The target is the divalent-cation tolerance protein CutA from Burkholderiaceae.

Target sequence: MSENATVNPSKLLVVITSLPSLEAAKGLARALVEQNLAACVQLTEGIQSIYRWEGKICEEQEVLLAAKTTELKWLEILAFIKNAHPYDLPEILAFAPEQFERQYGKWVESEVNSKS

Starting nanobody sequence: EVQLLESGGGEVQPGGSLRLSCAASAFILIFMIMSWYRQAPGKQREWVSTIDFDSIIKYAESVKGRFTISRDNAKNTLYLQMSSLRAEDTAVYYCAKVKYVKRQVYEDDPYYWGQGTLVTVKP

Computed backbone of the complex, before any changes:
């Protein structure tokens, strides 16, 4: 199988993480765009997180952050989010859209390949 | 590698002032829960002040009104401005990154500690 990036253009990624407050989420979102690690970052308030921690079921409100970037930026955006996340064990997951509109994809690539 | 480096300690007369600094590496300090602690000779380490990622600030009752916690994003540095110092404030002061996992705050078990800086208030 070919591993040539010029034959297989970079896939887009949507990187998600959850934050404890809207202000924390806005701070991280702004930093990601300013650092050209994401072209666009969307925030969704009002999510409910239910999980077990230290034997107890917890229920918390969080803010979901979704950053639009590329596969080539994965290691860099991952490291940045880890260093700027208030949680010591943050949720950081990446999803690759199977389909995306071509001009939108080109815009995302252009923004994350820009120098800051 | 995460490092916290305190400075600004020294000897001061009662009623005097000092500003402690804590420079951080390997994380962006303004996005974290950061605290100051102190340990007097022969005593347990005690909490002094905390500032969180939303800039919510708390102080121990013993220092409220005399100490001010702050930070500088450009320098990635945490500060403790101490005024009206008393002999009982004599201690080694530590900055710390507070452990925060799944919205649980572990103020008694900070994630990283600095080496500490000695503040001596003359009797």
């Amino acid at each position: 199988m070919s591993e040539n990036a010029t034959v297989n253009p970079s896939k887009l990624l949507v990187v998600i993480t959850s934050l404890p407050s809207l202000e924390a989420a806005k701070g991280l979102a702004r930093a990601l765009v300013e650092q050209n690690l994401a072209a666009c970052v969307q925030l969704t308030e009002g999510i409910q997180s239910i999980y077990r921690w230290e034997g107890k079921i917890c229920e918390e409100q969080e803010v979901l952050l979704a950053a639009k970037t590329t596969e080539l930026k994965w290691l860099e955006i991952l490291a940045f989010i880890k260093n700027a996340h208030p949680y010591d064990l943050p949720e950081i997951l990446a999803f690759a859209p199977e389909q995306f509109e071509r001009q939108y994809g080109k815009w995302v690539e252009s923004e994350v390949n820009s120098k800051s | 590698e995460v490092q916290l480096l305190e400075s600004g300690g020294g000897e001061v007369q009662p009623g005097g002032s000092l500003r402690l600094s804590c420079a951080a590496s390997a994380f962006i300090l303004i996005f974290m829960i950061m605290s100051w602690y102190r340990q007097a000779p022969g005593k347990q380490r005690e909490w002094v002040s905390t500032i969180d990622f939303d800039s919510i600030i708390k102080y121990a009752e013993s220092v409220k009104g005399r100490f001010t916690i702050s930070r500088d994003n450009a320098k990635n540095t945490l500060y403790l401005q101490m005024s009206s110092l008393r002999a009982e404030d004599t201690a080694v002061y530590y900055c710390a990154k507070v452990k925060y996992v799944k919205r649980q705050v572990y103020e008694d078990d900070p994630y990283y500690w600095g080496q500490g800086t000695l503040v001596t208030v003359k009797p």

All structures and outcomes here are predictions from a structural model, plausible but not confirmed by measurement.

What does D54I, in the binder's CDR2, do to the starting design?

Result: Predicted binding is far weaker, so the starting design remains the parent, the best design so far and the one that takes the next edit. Binder D54 hydrogen bonds to S21 in a target loop. The isoleucine side chain cannot make that bond, which may explain the drop, but the model cannot place this variant reliably, so its contacts are unknown.

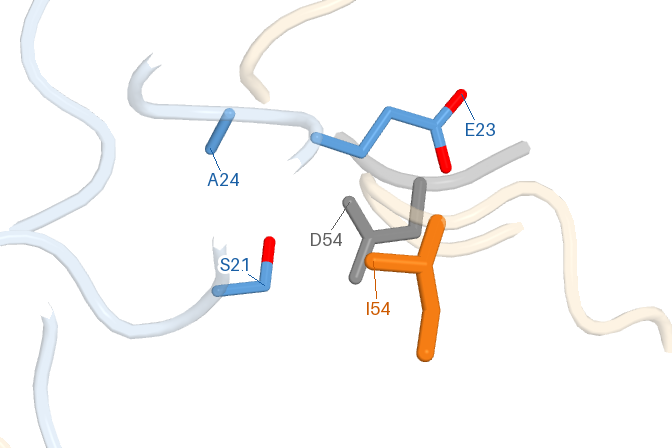
D54I is shown near target S21, E23 and A24, with the old side chain in gray, the new one in orange and the target's residues in blue. Dashes in these pictures mark polar contacts in a single prediction; the discussion ignores those that don't recur across predictions.

How does Y111S, at the end of CDR3, compare with the parent?

Result: It is expected to enhance affinity and is carried forward. The tyrosine only grazes target D88, whereas serine hydrogen bonds to it. A short side chain probably puts its hydroxyl at a better distance from this loop's carboxylate. In CDR1, binder F27 also comes to rest against target N83.

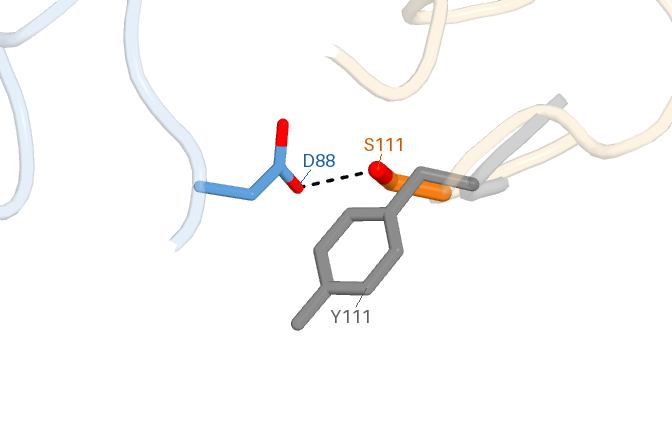
Y111S is shown beside target D88.

What happens when V98N and K99I are made together in CDR3?

Result: The pair scores below the parent and is dropped. Both positions have only marginal contact with target D88, before and after. Binder R103 gains a hydrogen bond to the backbone of target P20, but binder S111 loses its bond to D88. That indirect loss may be the cost, though this step cannot assign it to either edit.

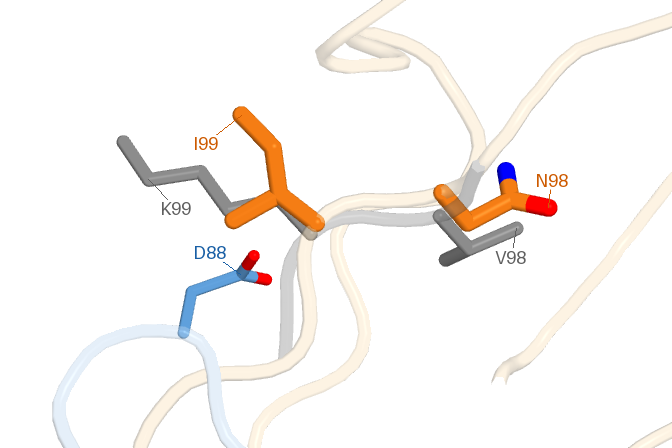
V98N and K99I are shown with target D88.

What follows from reversing a charge in CDR2 with D54K?

Result: The edit is expected to reduce affinity, and the parent stands. Lysine lies against target S21 and E23, and binder F53 picks up target A24, but the hydrogen bond to S21 is gone. Taken with D54I, this suggests that a short hydrogen bond acceptor suits the spot better than a hydrophobic or a long, positive side chain.

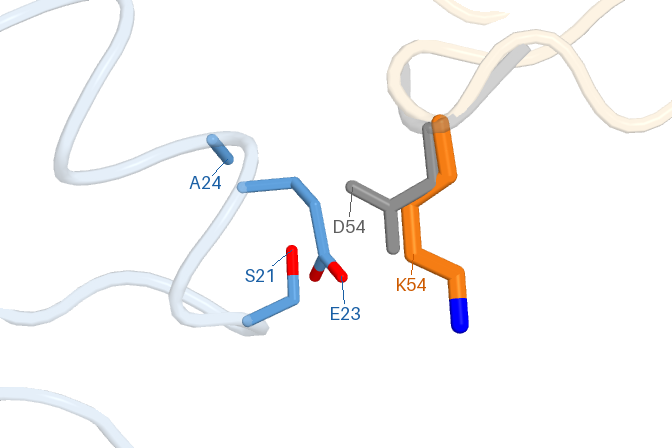
D54K is shown with target S21, E23 and A24.

How do F53Y in CDR2 and V101I in CDR3 fare as a pair?

Result: Predicted binding is stronger, and both edits join the parent. Binder Y53 sits against target P20 and P86, just as phenylalanine does. Binder I101 keeps valine's contacts with target W53 and D88 and also reaches L89. The added hydrophobic contact is a plausible source of the gain, although neither edit is tested alone.

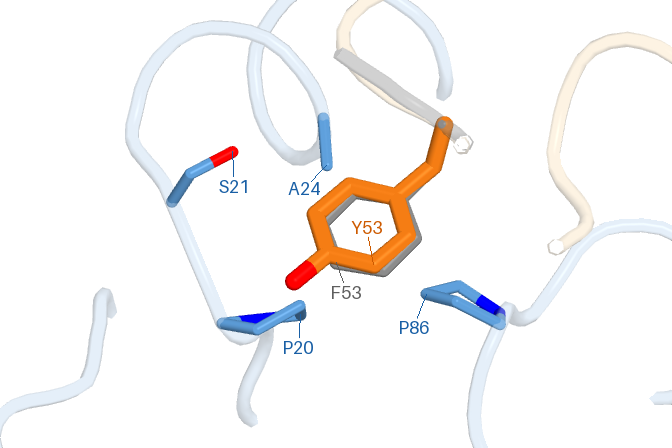
F53Y is shown among target P20, S21, A24 and P86.

What is the effect of removing a CDR3 side chain with K102G?

Result: This step scores above the parent and replaces it. Glycine gives up the lysine's packing against target Y51 and W53 but keeps the backbone hydrogen bond to Y51. Next door, binder R103 shifts onto target Y51 and E62 and forms a salt bridge with E62. It lets go of target P20, its salt bridge with E60 and its bond to the Q61 backbone. Glycine may give the loop room or flexibility to settle against these target strands.

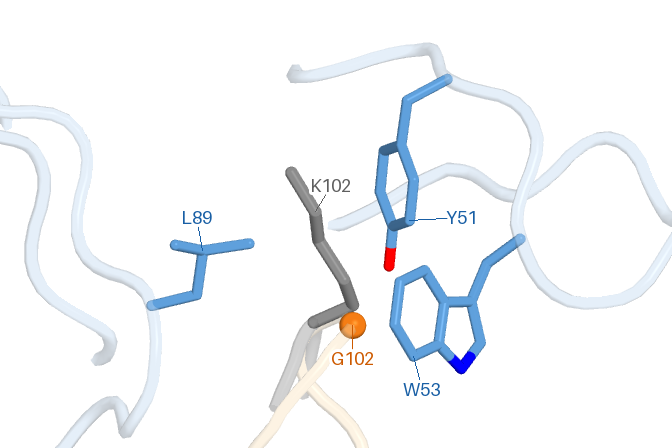
K102G is shown with target Y51, W53 and L89.

What about M32A in CDR1 combined with I101W in CDR3?

Result: The combination is expected to reduce affinity sharply and is not kept. In the parent, binder M32 rests on target A84 and H85, and binder I101 on target W53, D88 and L89. The variant has no dependable modelled placement. Alanine could leave a gap and tryptophan could crowd its site, but there are no contacts to test either idea.

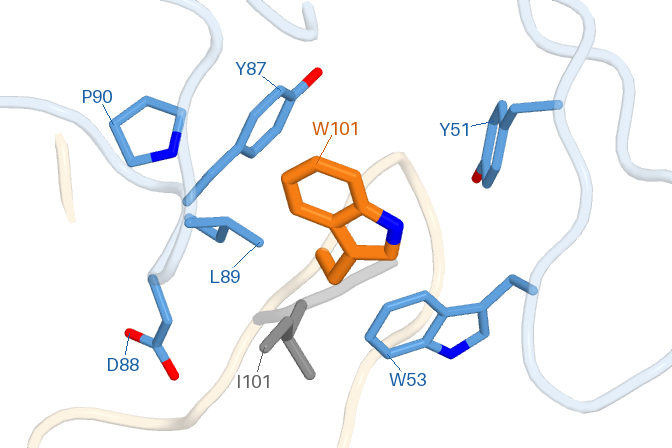
I101W is shown with target Y51, W53, Y87, D88, L89 and P90.

How does the binder respond to Y53R in CDR2?

Result: It scores far below the parent, so tyrosine stays. The ring of binder Y53 lies against target P20 and P86, while the arginine variant yields no trustworthy arrangement of the complex. Aromatic rings pack well against proline, and a flexible, charged side chain is probably a poor substitute.

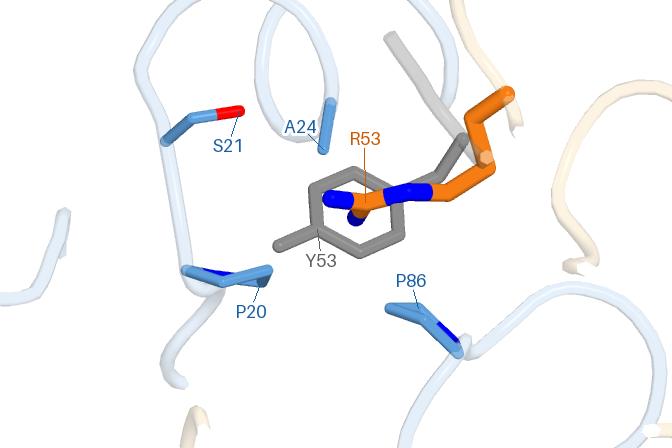
Y53R is shown near target P20, S21, A24 and P86.

What does G102R do in CDR3?

Result: Predicted binding is weaker, and glycine is retained. Arginine behaves much like the original lysine, keeping the backbone bond to target Y51 and leaning on Y51 and W53. Binder R103 leaves Y51 and returns to target P20 and the Q61 backbone. Binder Y100 loses target P20, and binder I101 loses target L89. A long side chain here appears to make its contacts at its neighbours' expense.

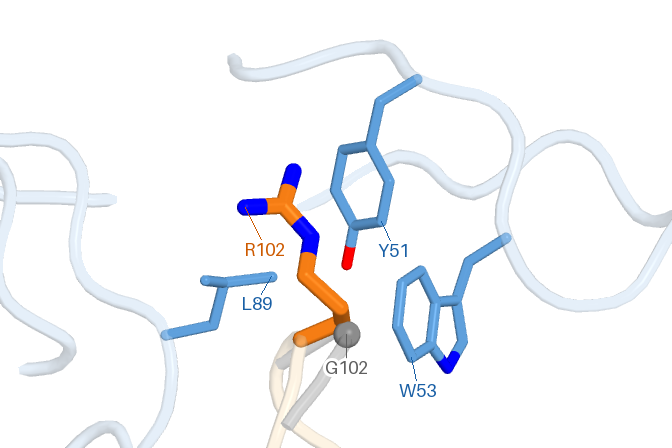
G102R is shown with target Y51, W53 and L89.

What happens when M32A is paired with the CDR3 edit E107M?

Result: The pair is expected to reduce affinity and is set aside. Alanine loses the methionine's contacts with target A84 and H85, while binder position 107 has no lasting contact in either form. Binder I28 gains target A84, but binder A26 and F27 both release target N83. A loosened CDR1 is the likelier cause, though an effect of E107M cannot be excluded.

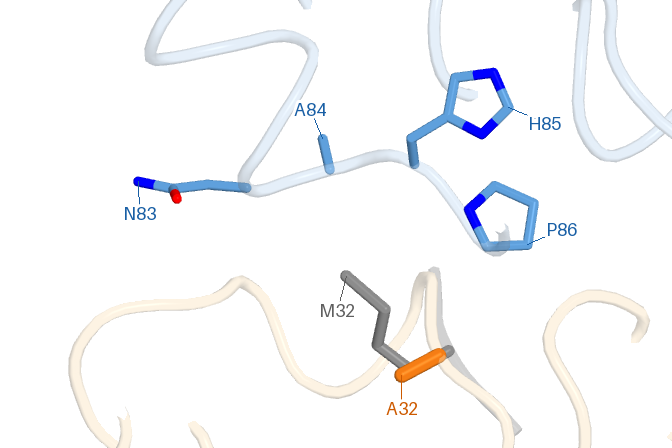
M32A is shown with target N83, A84, H85 and P86.

How do the CDR3 edits K97R and I101Q compare with the parent?

Result: Predicted binding is much weaker, and neither is kept. Although still positive, binder R97 loses the salt bridge to target D88 and merely brushes H85 and P86. Binder Q101 stays against target W53 and adds hydrogen bonds to target W53 and E54, but loses D88 and L89. Both edits withdraw from D88, which may outweigh the new polar contacts.

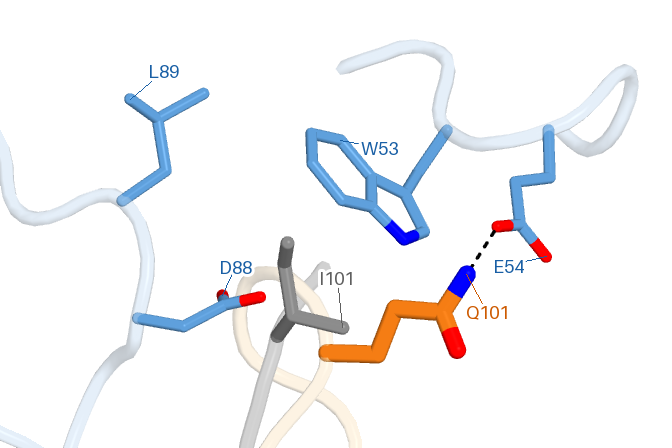
I101Q is shown with target W53, E54, D88 and L89.

What comes of removing a CDR3 charge with R103L?

Result: Predicted binding is about the same, and the parent is unchanged. Leucine covers the same target residues as arginine, namely Y51, E60, E62 and Y87, without the salt bridge to E62. This suggests that packing matters more than charge here, perhaps because water competes with a surface salt bridge.

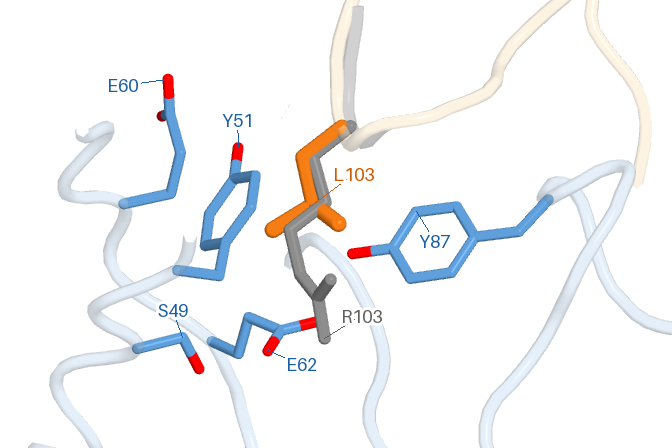
R103L is shown with target S49, Y51, E60, E62 and Y87.

And what of R103M together with its neighbour Q104R?

Result: The variant scores level with the parent and is not carried forward. Like leucine, methionine keeps the packing against target Y51, E60, E62 and Y87 and forgoes the salt bridge. Binder Q104 only skims target Y51, W53 and E60, and R104 skims just W53. The outcome fits a tolerant position 103 and a peripheral position 104.

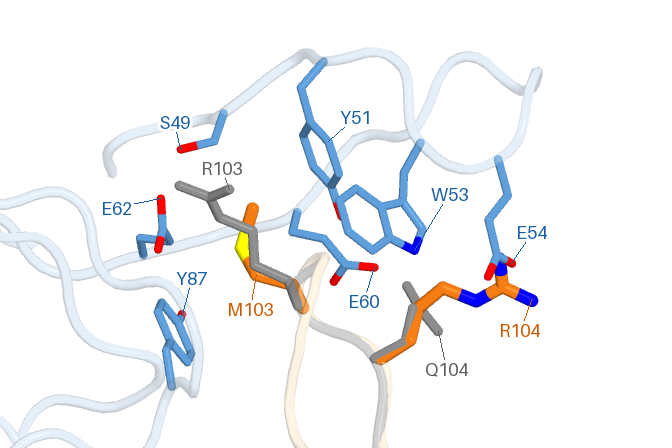
R103M and Q104R are shown with target S49, Y51, W53, E54, E60, E62 and Y87.

What do I101E and G102I do side by side in CDR3?

Result: They are expected to reduce affinity greatly, so the parent stays. Binder E101 holds target W53 but loses D88 and L89. Binder I102 meets target W53 and L89 but lacks the backbone bond to Y51. Binder Q104 gains a hydrogen bond to target Y51 and contact with W53. An acid near D88 and a branched residue in place of glycine could each disturb the loop, and this step does not separate them.

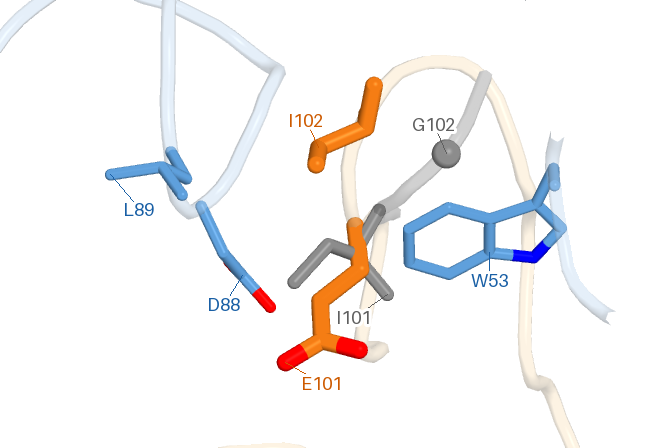
I101E and G102I are shown with target W53, D88 and L89.

How does the design fare with Y100M and S111T, both in CDR3?

Result: It scores above the parent, and both edits are carried forward. Binder M100 gives up target P20 but keeps P86, Y87 and the backbone pairing with D88, and shows a further backbone hydrogen bond to D88. Binder T111 preserves serine's bond to D88 and also packs against it. Elsewhere, binder K97 bonds to the target P86 backbone, binder K99 closes on D88, and binder R103 reaches P20. Binder Y53 loses target P86, and binder I101 loses D88 and L89. A closer overall fit around the D88 loop may explain the gain, which belongs to the pair.

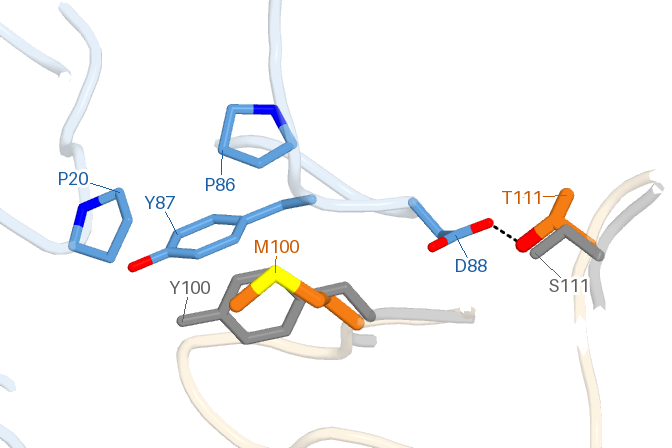
Y100M and S111T are shown with target P20, P86, Y87 and D88.

What happens when Y53W in CDR2 accompanies R103M in CDR3?

Result: Predicted binding is weaker, and both edits are dropped. The binder's new tryptophan keeps target P20, adds A24 and P86, and hydrogen bonds to S21, while binder D54 loses its own bond to S21. Binder M103 retains target P20 and E60 and gains Y87, but gives up E62 and the bond to the Q61 backbone. Displacing the D54 bond would fit the earlier steps, though R103M may cost more in this parent than it seemed to before.

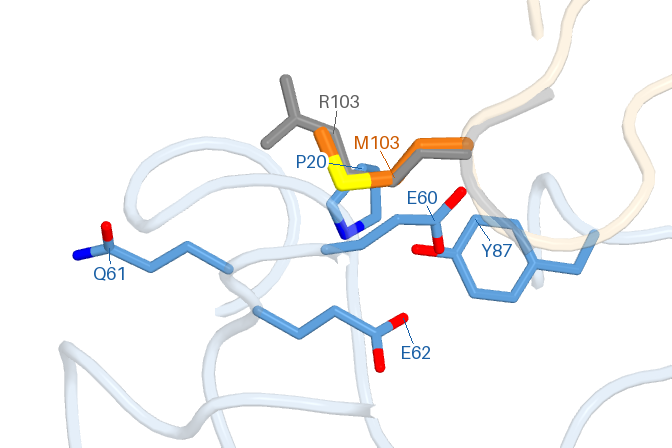
R103M is shown with target P20, E60, Q61, E62 and Y87.

What does adding a hydroxyl in CDR1 with F27Y do?

Result: The variant scores far below the parent and is not kept. Binder F27 rests on target N83, whereas tyrosine lies against target Q35 and F80 and hydrogen bonds to Q35. The backbones of binder A26 and I28 lose their bonds to N83, and I28 leaves F80. Binder Y53 gains target S21 and A24. The new hydrogen bond seems to draw CDR1 out of its alignment with the target helix.

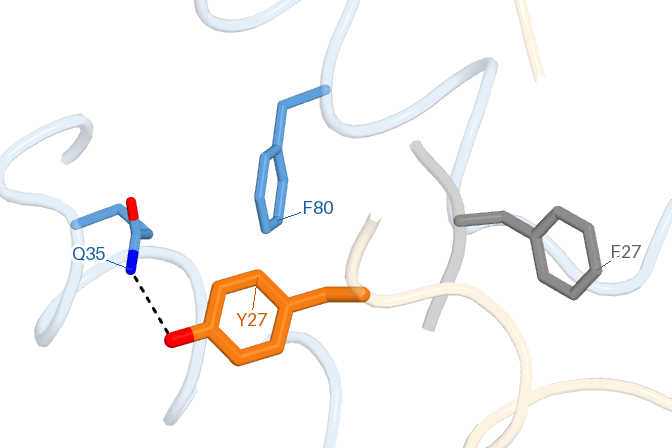
F27Y is shown with target Q35 and F80, with the old binder laid onto the new pose.

The best design overall comes from the Y100M and S111T step. It differs from the start by F53Y, Y100M, V101I, K102G and Y111T. Its predicted binding is far stronger than the start's, and its interface is modelled with confidence.

Final sequence: EVQLLESGGGEVQPGGSLRLSCAASAFILIFMIMSWYRQAPGKQREWVSTIDYDSIIKYAESVKGRFTISRDNAKNTLYLQMSSLRAEDTAVYYCAKVKMIGRQVYEDDPTYWGQGTLVTVKP

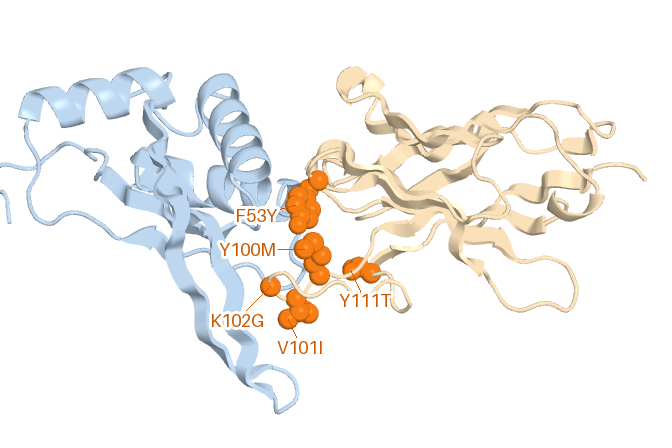
The whole final complex is shown with the target in pale blue, the binder in pale orange and the side chains that differ from the start as orange spheres.

What does this target want from a binder?

The predictions favor a CDR3 gathered around the target loop from P86 to D88. That means lysine at binder position 97 for the salt bridge, a backbone at 100 that pairs with D88, and a small hydroxyl side chain at 111. Against the target strands, they favor a medium-sized hydrophobic residue at binder position 101 and glycine at 102. Position 103 appears more tolerant, with leucine matching arginine in the parent where it is tried.

In CDR2, the predictions favor tyrosine or phenylalanine at binder position 53, against target P20, and aspartate at 54, bonded to target S21. In CDR1, they favor keeping binder F27 and M32, with the backbones of A26 and I28 bonded to target N83.

They disfavor arginine at binder position 53, isoleucine or lysine at 54, long side chains at 102 and tyrosine at 27. Tryptophan, glutamine and glutamate at 101 also look risky, though each is tried only alongside another edit. Throughout these models, added contacts tend not to repay the loss of hydrogen bonds to target S21, N83 or D88.